# Nanobody design against a lysozyme inhibitor domain

The target is a C-type lysozyme inhibitor domain-containing protein from Nitratireductor arenosus.

Target sequence: MADGSGADAGRASAPRGKATYRCDDGARMAVENRGASVIVTVDDSAPIILPASPADSRIRYGAPPYALLLDRNEALLMKSGAAPNTCRR

Starting nanobody, numbered sequentially: QVQLVESGGGLVQAGGSLRLSCAASGSTLSDYIVGWYRQAPGKQREVVATSYLDGSLYYADSVKGRFTISRDNDKNTVDLQMNNLKPEDTADYYCRAIDTQSDRGFRDYWGQGTQVTVSS

Backbone model:
Amino acid sequence: MADGSGADAGRASAPRGKATYRCDDGARMAVENRGASVIVTVDDSAPIILPASPADSRIRYGAPPYALLLDRNEALLMKSGAAPNTCRR
Amino acid sequence: QVQLVESGGGLVQAGGSLRLSCAASGSTLSDYIVGWYRQAPGKQREVVATSYLDGSLYYADSVKGRFTISRDNDKNTVDLQMNNLKPEDTADYYCRAIDTQSDRGFRDYWGQGTQVTVSS
């Protein structure tokens, strides 16, 4: 759901910097938000760099096979061939 | 924004088939990631199948080769064809739609479910 705080007049974005999420599939996801890109690490896997897509977005990031959407305290991680994974911090 | 109603559940003998349908209103499903989930009594809900916007599909290993997810844009539905049903497929089946097109992130919508019982 969109945030319930009276609709932020600008588009929502996650704060810059590092955050850790707990995901519905039990994984831990670390995200470092650099604005024009994010660095995503799931559990002990290699970090993944995802650029904003479109480039001016601050909530949509992706490079095949991955996409990540940020929404305040929630994130939706998508990968080709996998179920969508909702994560919360 | 979107309302989802599942149908097509029922009682079927093992080896049989059922087709579940999820009808959407309020928005067109063509802009949503859609999927089917199931929950057996006393168990956690699990994903069955997902249809992404780019046309790619995901199936749980337990249903691969037996279940097929499909969209019908004219009817604004997403269906799950279930063949060669087994007693372990007995569950409540739920339709899910994920809106990923908003400037404000994403939003989940769920139907109320339809029951499938597979007798041996």

All structures and effects here come from comparing computed models, and none is measured.

## CDR2 and its neighbouring loops

Step 1. What does T50D do in the binder's CDR2?

Prediction: The design ranks worse. Asp50 lies against target Pro84, as threonine does, while binder Arg104 loses its hydrogen bond to the backbone of target Gly10. A charge beside the nonpolar proline ring is probably unfavourable.

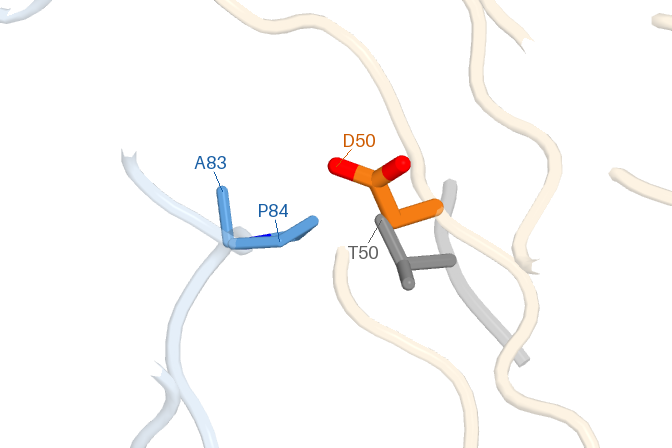
T50D beside target Ala83 and Pro84, with the old side chain gray, the new one orange and target residues blue. In every panel, a dashed line is a polar contact in that particular model; a bond that most other predictions lack is treated as absent in the text.

Step 2. What happens when T50S is combined with S102P and F106L in CDR3?

Prediction: The modelled interaction gets far weaker, with no reliable binding position. In the running best, Ser102 hydrogen-bonds through its backbone to target Arg60, and Phe106 covers target Leu69, Asp71, Glu74, Ala75 and Leu76. Proline lacks a backbone NH and leucine offers less surface, but no change is tested alone.

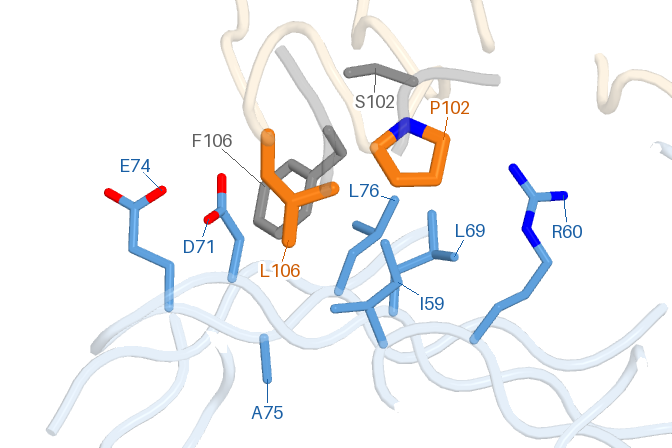
F106L and S102P with target Ile59, Arg60, Leu69 and Leu76 among the surrounding residues.

Step 3. How does Y58L in CDR2 fare?

Prediction: It is expected to reduce affinity. Tyr58 lies along the target loop at Gly81, Ala82 and Ala83, whereas leucine misses Ala83. These small residues may suit a broad, flat ring, and new contacts elsewhere do not compensate.

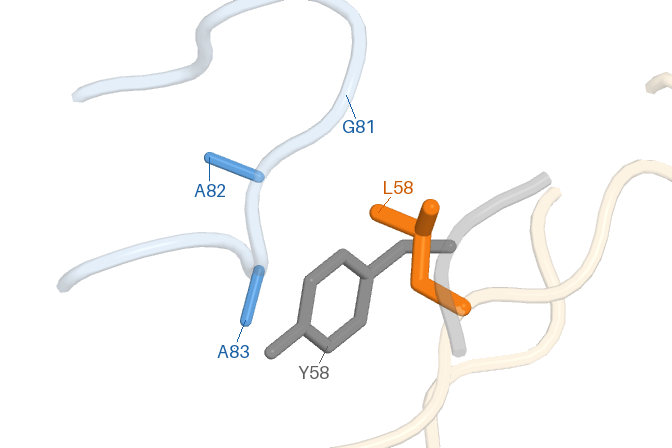
Y58L beside target Gly81, Ala82 and Ala83.

Step 4. What is the effect of I33Y in CDR1?

Prediction: The variant comes out behind. Ile33 only grazes target Met78. Tyrosine reaches target Pro84, but binder Thr50 and Ile98 lose that contact, and Thr100 loses its backbone hydrogen bond to target Arg60. The ring seems to crowd out its neighbours.

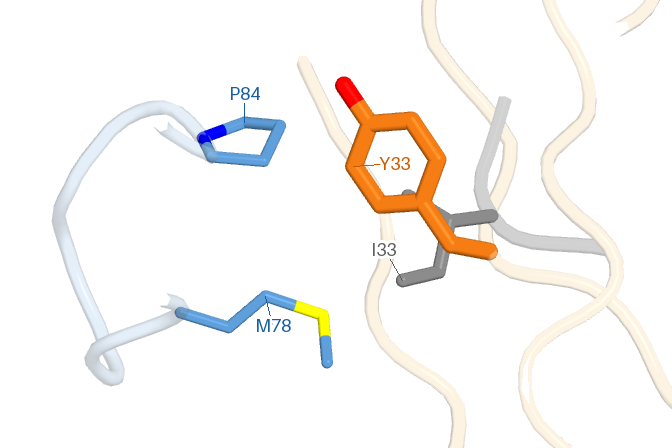
I33Y near target Met78 and Pro84.

Step 5. What about Y58T?

Prediction: A weaker binder is expected. Like leucine, threonine keeps target Gly81 and Ala82 but loses Ala83, again suggesting that the ring's reach matters.

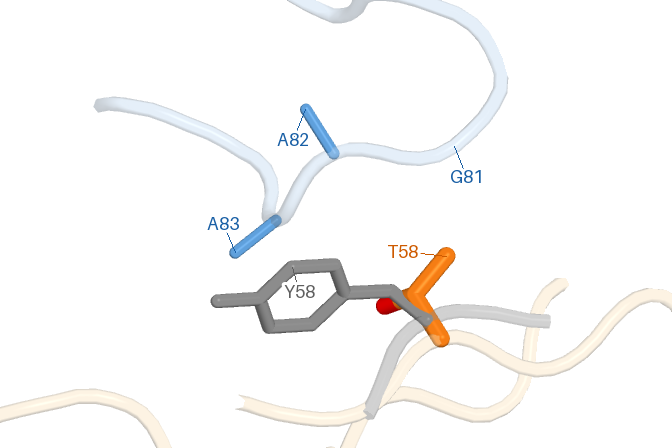
Y58T next to target Gly81, Ala82 and Ala83.

## CDR3 and its pairings with CDR2

Step 6. How does F106W affect the interface?

Prediction: The ranking is essentially unchanged, so the starting design remains the running best. Tryptophan keeps target Leu69, Ala75 and Leu76, trading Asp71 and Glu74 for Thr86. This largely nonpolar strand surface apparently accepts either aromatic ring.

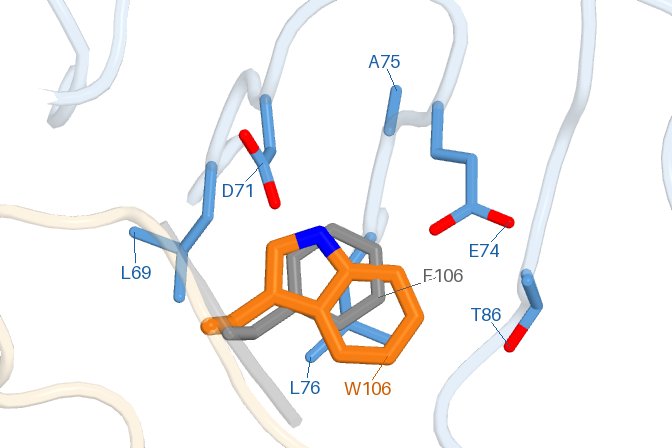
F106W against target Leu69, Asp71, Glu74, Ala75, Leu76 and Thr86.

Step 7. What follows from Y58K, R104F and R107Y together?

Prediction: The design ranks far worse and cannot be placed confidently on the target. The changes remove the Tyr58 ring and the Arg104 side chain that bonds to target Gly10; Arg107 has no consistent contact to lose. The single changes at position 58 make Y58K a suspect, without proving it responsible.

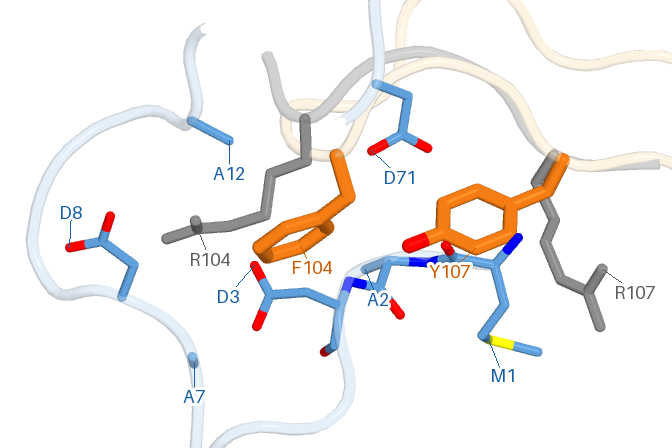
R104F and R107Y overlaid on the earlier design's pose, with target residues including Asp3, Asp8, Ala12 and Asp71.

Step 8. How do Y52T in CDR2, S102R and F106L fare as a set?

Prediction: They come out far behind, with no dependable model of the complex. In the running best, Tyr52 rests on target Met78 and hydrogen-bonds to the Ala82 backbone. The set removes both that ring and Phe106's, and may put a positive charge near target Arg60. These effects cannot be separated.

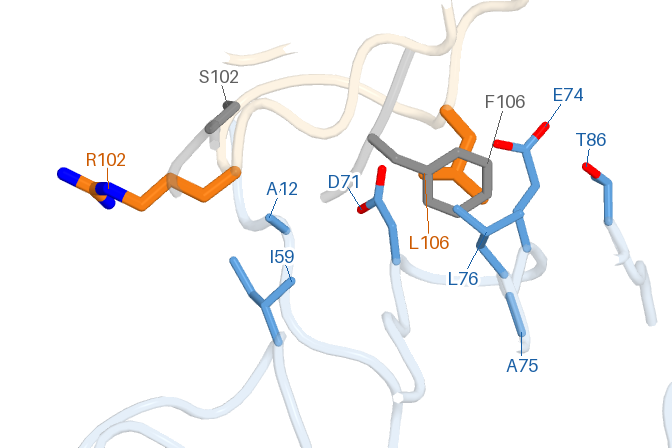
F106L and S102R with target Ile59, Asp71, Glu74 and Leu76 among the nearby residues.

Step 9. What if Y52F accompanies D103L and R104L?

Prediction: A much weaker binder is expected, and its placement is uncertain. Phenylalanine lacks the hydroxyl that Tyr52 offers the target's Ala82 backbone. The leucines replace Asp103, which only skims the target, and Arg104, which bonds to target Gly10. Either the lost hydrogen bonds or the greasier loop could contribute.

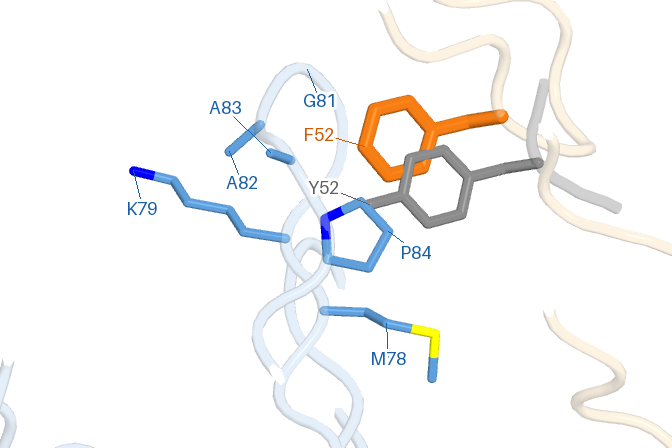
Y52F beside the target stretch from Met78 to Pro84.

## The edge of CDR3 and the contacts around the target loop

Step 10. What does D108H do at the end of CDR3?

Prediction: It is expected to enhance affinity and becomes the running best. Asp108 hardly reaches target Thr86, and histidine only brushes Glu74, Thr86 and Arg88. These contacts explain little, though removing a negative charge near Glu74 may help. Binder Arg104 loses its bond to target Gly10, which therefore looks dispensable.

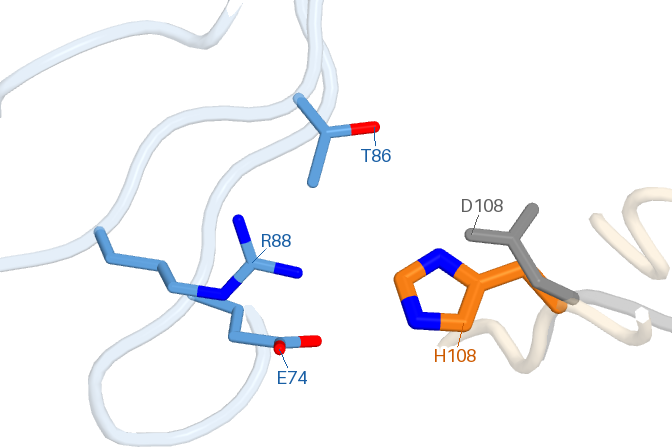
D108H near target Glu74, Thr86 and Arg88.

Step 11. With His108 in place, how does Y58D fare?

Prediction: The modelled interaction gets much weaker. Tyr58 now lies on target Ala82 and Ala83; aspartate touches Gly81 and Ala82 and hydrogen-bonds to the Ala83 backbone. That bond probably cannot repay losing the ring and partly burying a charge.

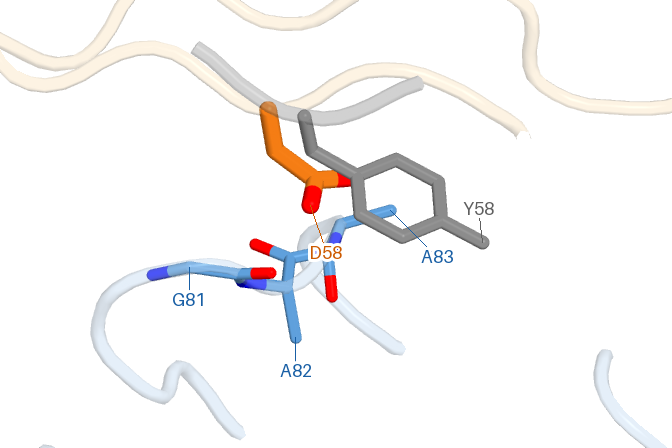
Y58D alongside target Gly81, Ala82 and Ala83.

Step 12. What is the effect of H108I?

Prediction: The two designs rank about level, and His108 stays. Isoleucine settles against target Thr86 in place of histidine's glancing contacts, with no clear benefit.

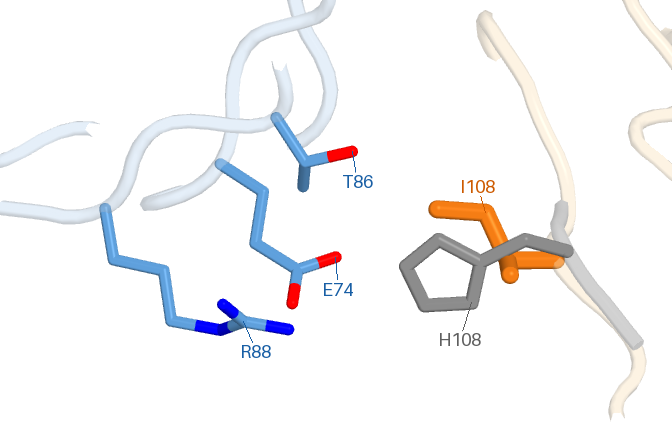
H108I near target Glu74, Thr86 and Arg88.

Step 13. What happens with T100A in CDR3?

Prediction: The change is expected to reduce affinity. Alanine keeps the backbone hydrogen bond to target Arg60 but loses threonine's packing against Leu69, so the side chain's bulk probably matters too.

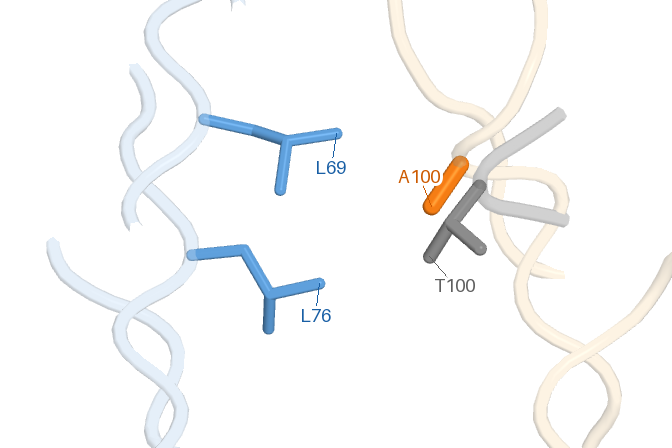
T100A near target Leu69 and Leu76.

Step 14. How do D31G in CDR1, Y52N and Q101A in CDR3 fare together?

Prediction: They come out ahead and all enter the running best. Position 31 has no lasting target contact either way. Asn52 gives up target Met78 but keeps a hydrogen bond to the Ala82 backbone. Ala101 bonds through its backbone to target Arg60, which Gln101 scarcely touches in the preceding model.

Binder Ile33 now packs against target Met78 and Pro84, and Thr50 gains Ala83. The smaller residue at 52 may let them approach, but no single change can be credited.

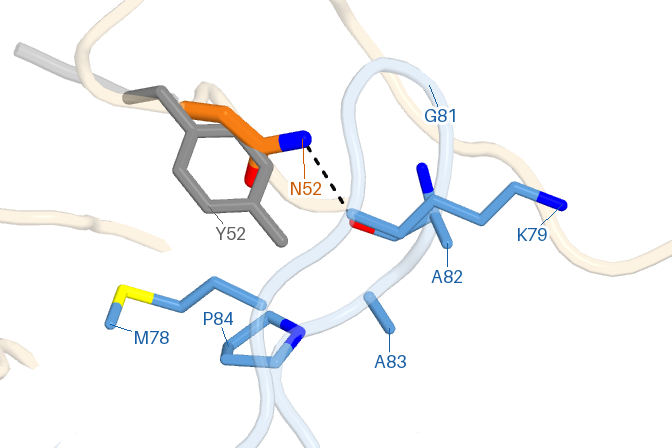
Y52N beside the target stretch from Met78 to Pro84.

Step 15. What does T50V do in this design?

Prediction: Expected affinity holds steady, and Thr50 stays. Valine has a similar shape and covers the same target residues, Ala83 and Pro84, suggesting that the hydroxyl matters little.

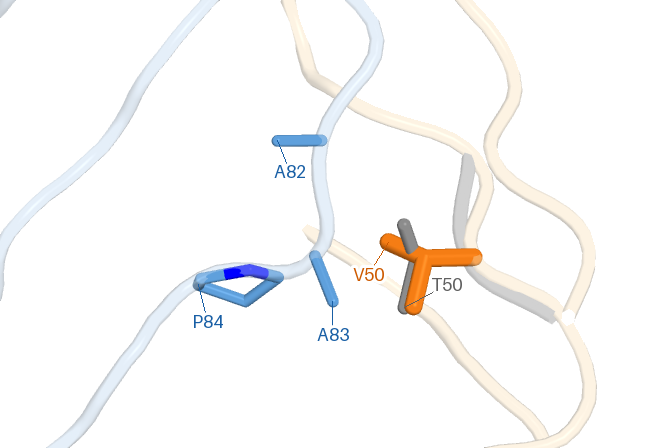
T50V near target Ala82, Ala83 and Pro84.

Step 16. How does H108I fare alongside Gly31, Asn52 and Ala101?

Prediction: It ranks better and becomes the running best. Both histidine and isoleucine now lie against target Thr86. Binder Arg96 loses its hydrogen bond to Thr86, and Arg104 comes close to the like-charged target Arg72, so the contacts do not explain the gain. Comparison with step 12 suggests that the effect depends on the surrounding sequence.

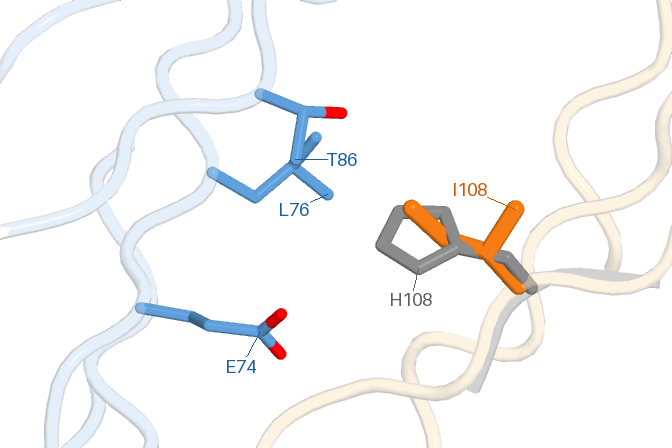
H108I near target Glu74, Leu76 and Thr86.

## What the target wants from a binder

The best design overall carries D31G, Y52N, Q101A and D108I. It has a confidently modelled interface and is expected to be a much stronger binder than the start.

Final sequence: QVQLVESGGGLVQAGGSLRLSCAASGSTLSGYIVGWYRQAPGKQREVVATSNLDGSLYYADSVKGRFTISRDNDKNTVDLQMNNLKPEDTADYYCRAIDTASDRGFRIYWGQGTQVTVSS

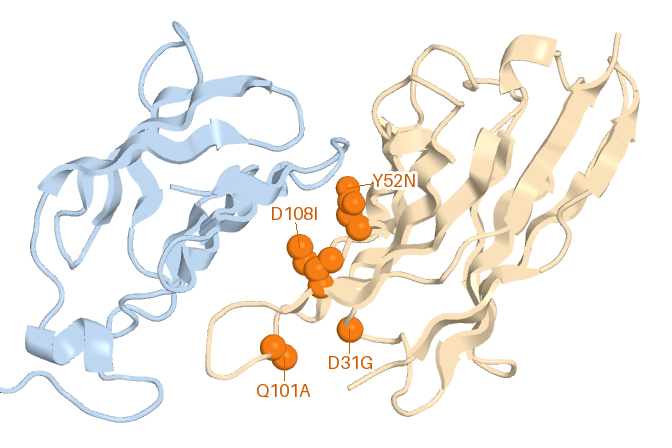
The final complex, with the target pale blue, the binder pale orange and side chains that differ from the start as orange spheres.

Along the target's Gly81 to Pro84 loop, the predictions favor tyrosine at binder position 58, compact uncharged threonine or valine at 50, and isoleucine over tyrosine at 33. Position 52 appears to suit a hydrogen-bond donor reaching the Ala82 backbone, with no need for a ring.

On the target's strands, they favor an aromatic residue at binder position 106 over Leu69 and Leu76, threonine at 100 against Leu69, and isoleucine at 108 against Thr86. The backbone of binder positions 100 and 102 hydrogen-bonds to target Arg60 and seems worth preserving.

The predictions argue against aspartate at 50, 58 or 108, smaller side chains at 58 or 100, and extra bulk at 33. Proline or arginine at 102 and leucine at 106 are also suspect, though they appear only in combination with other changes.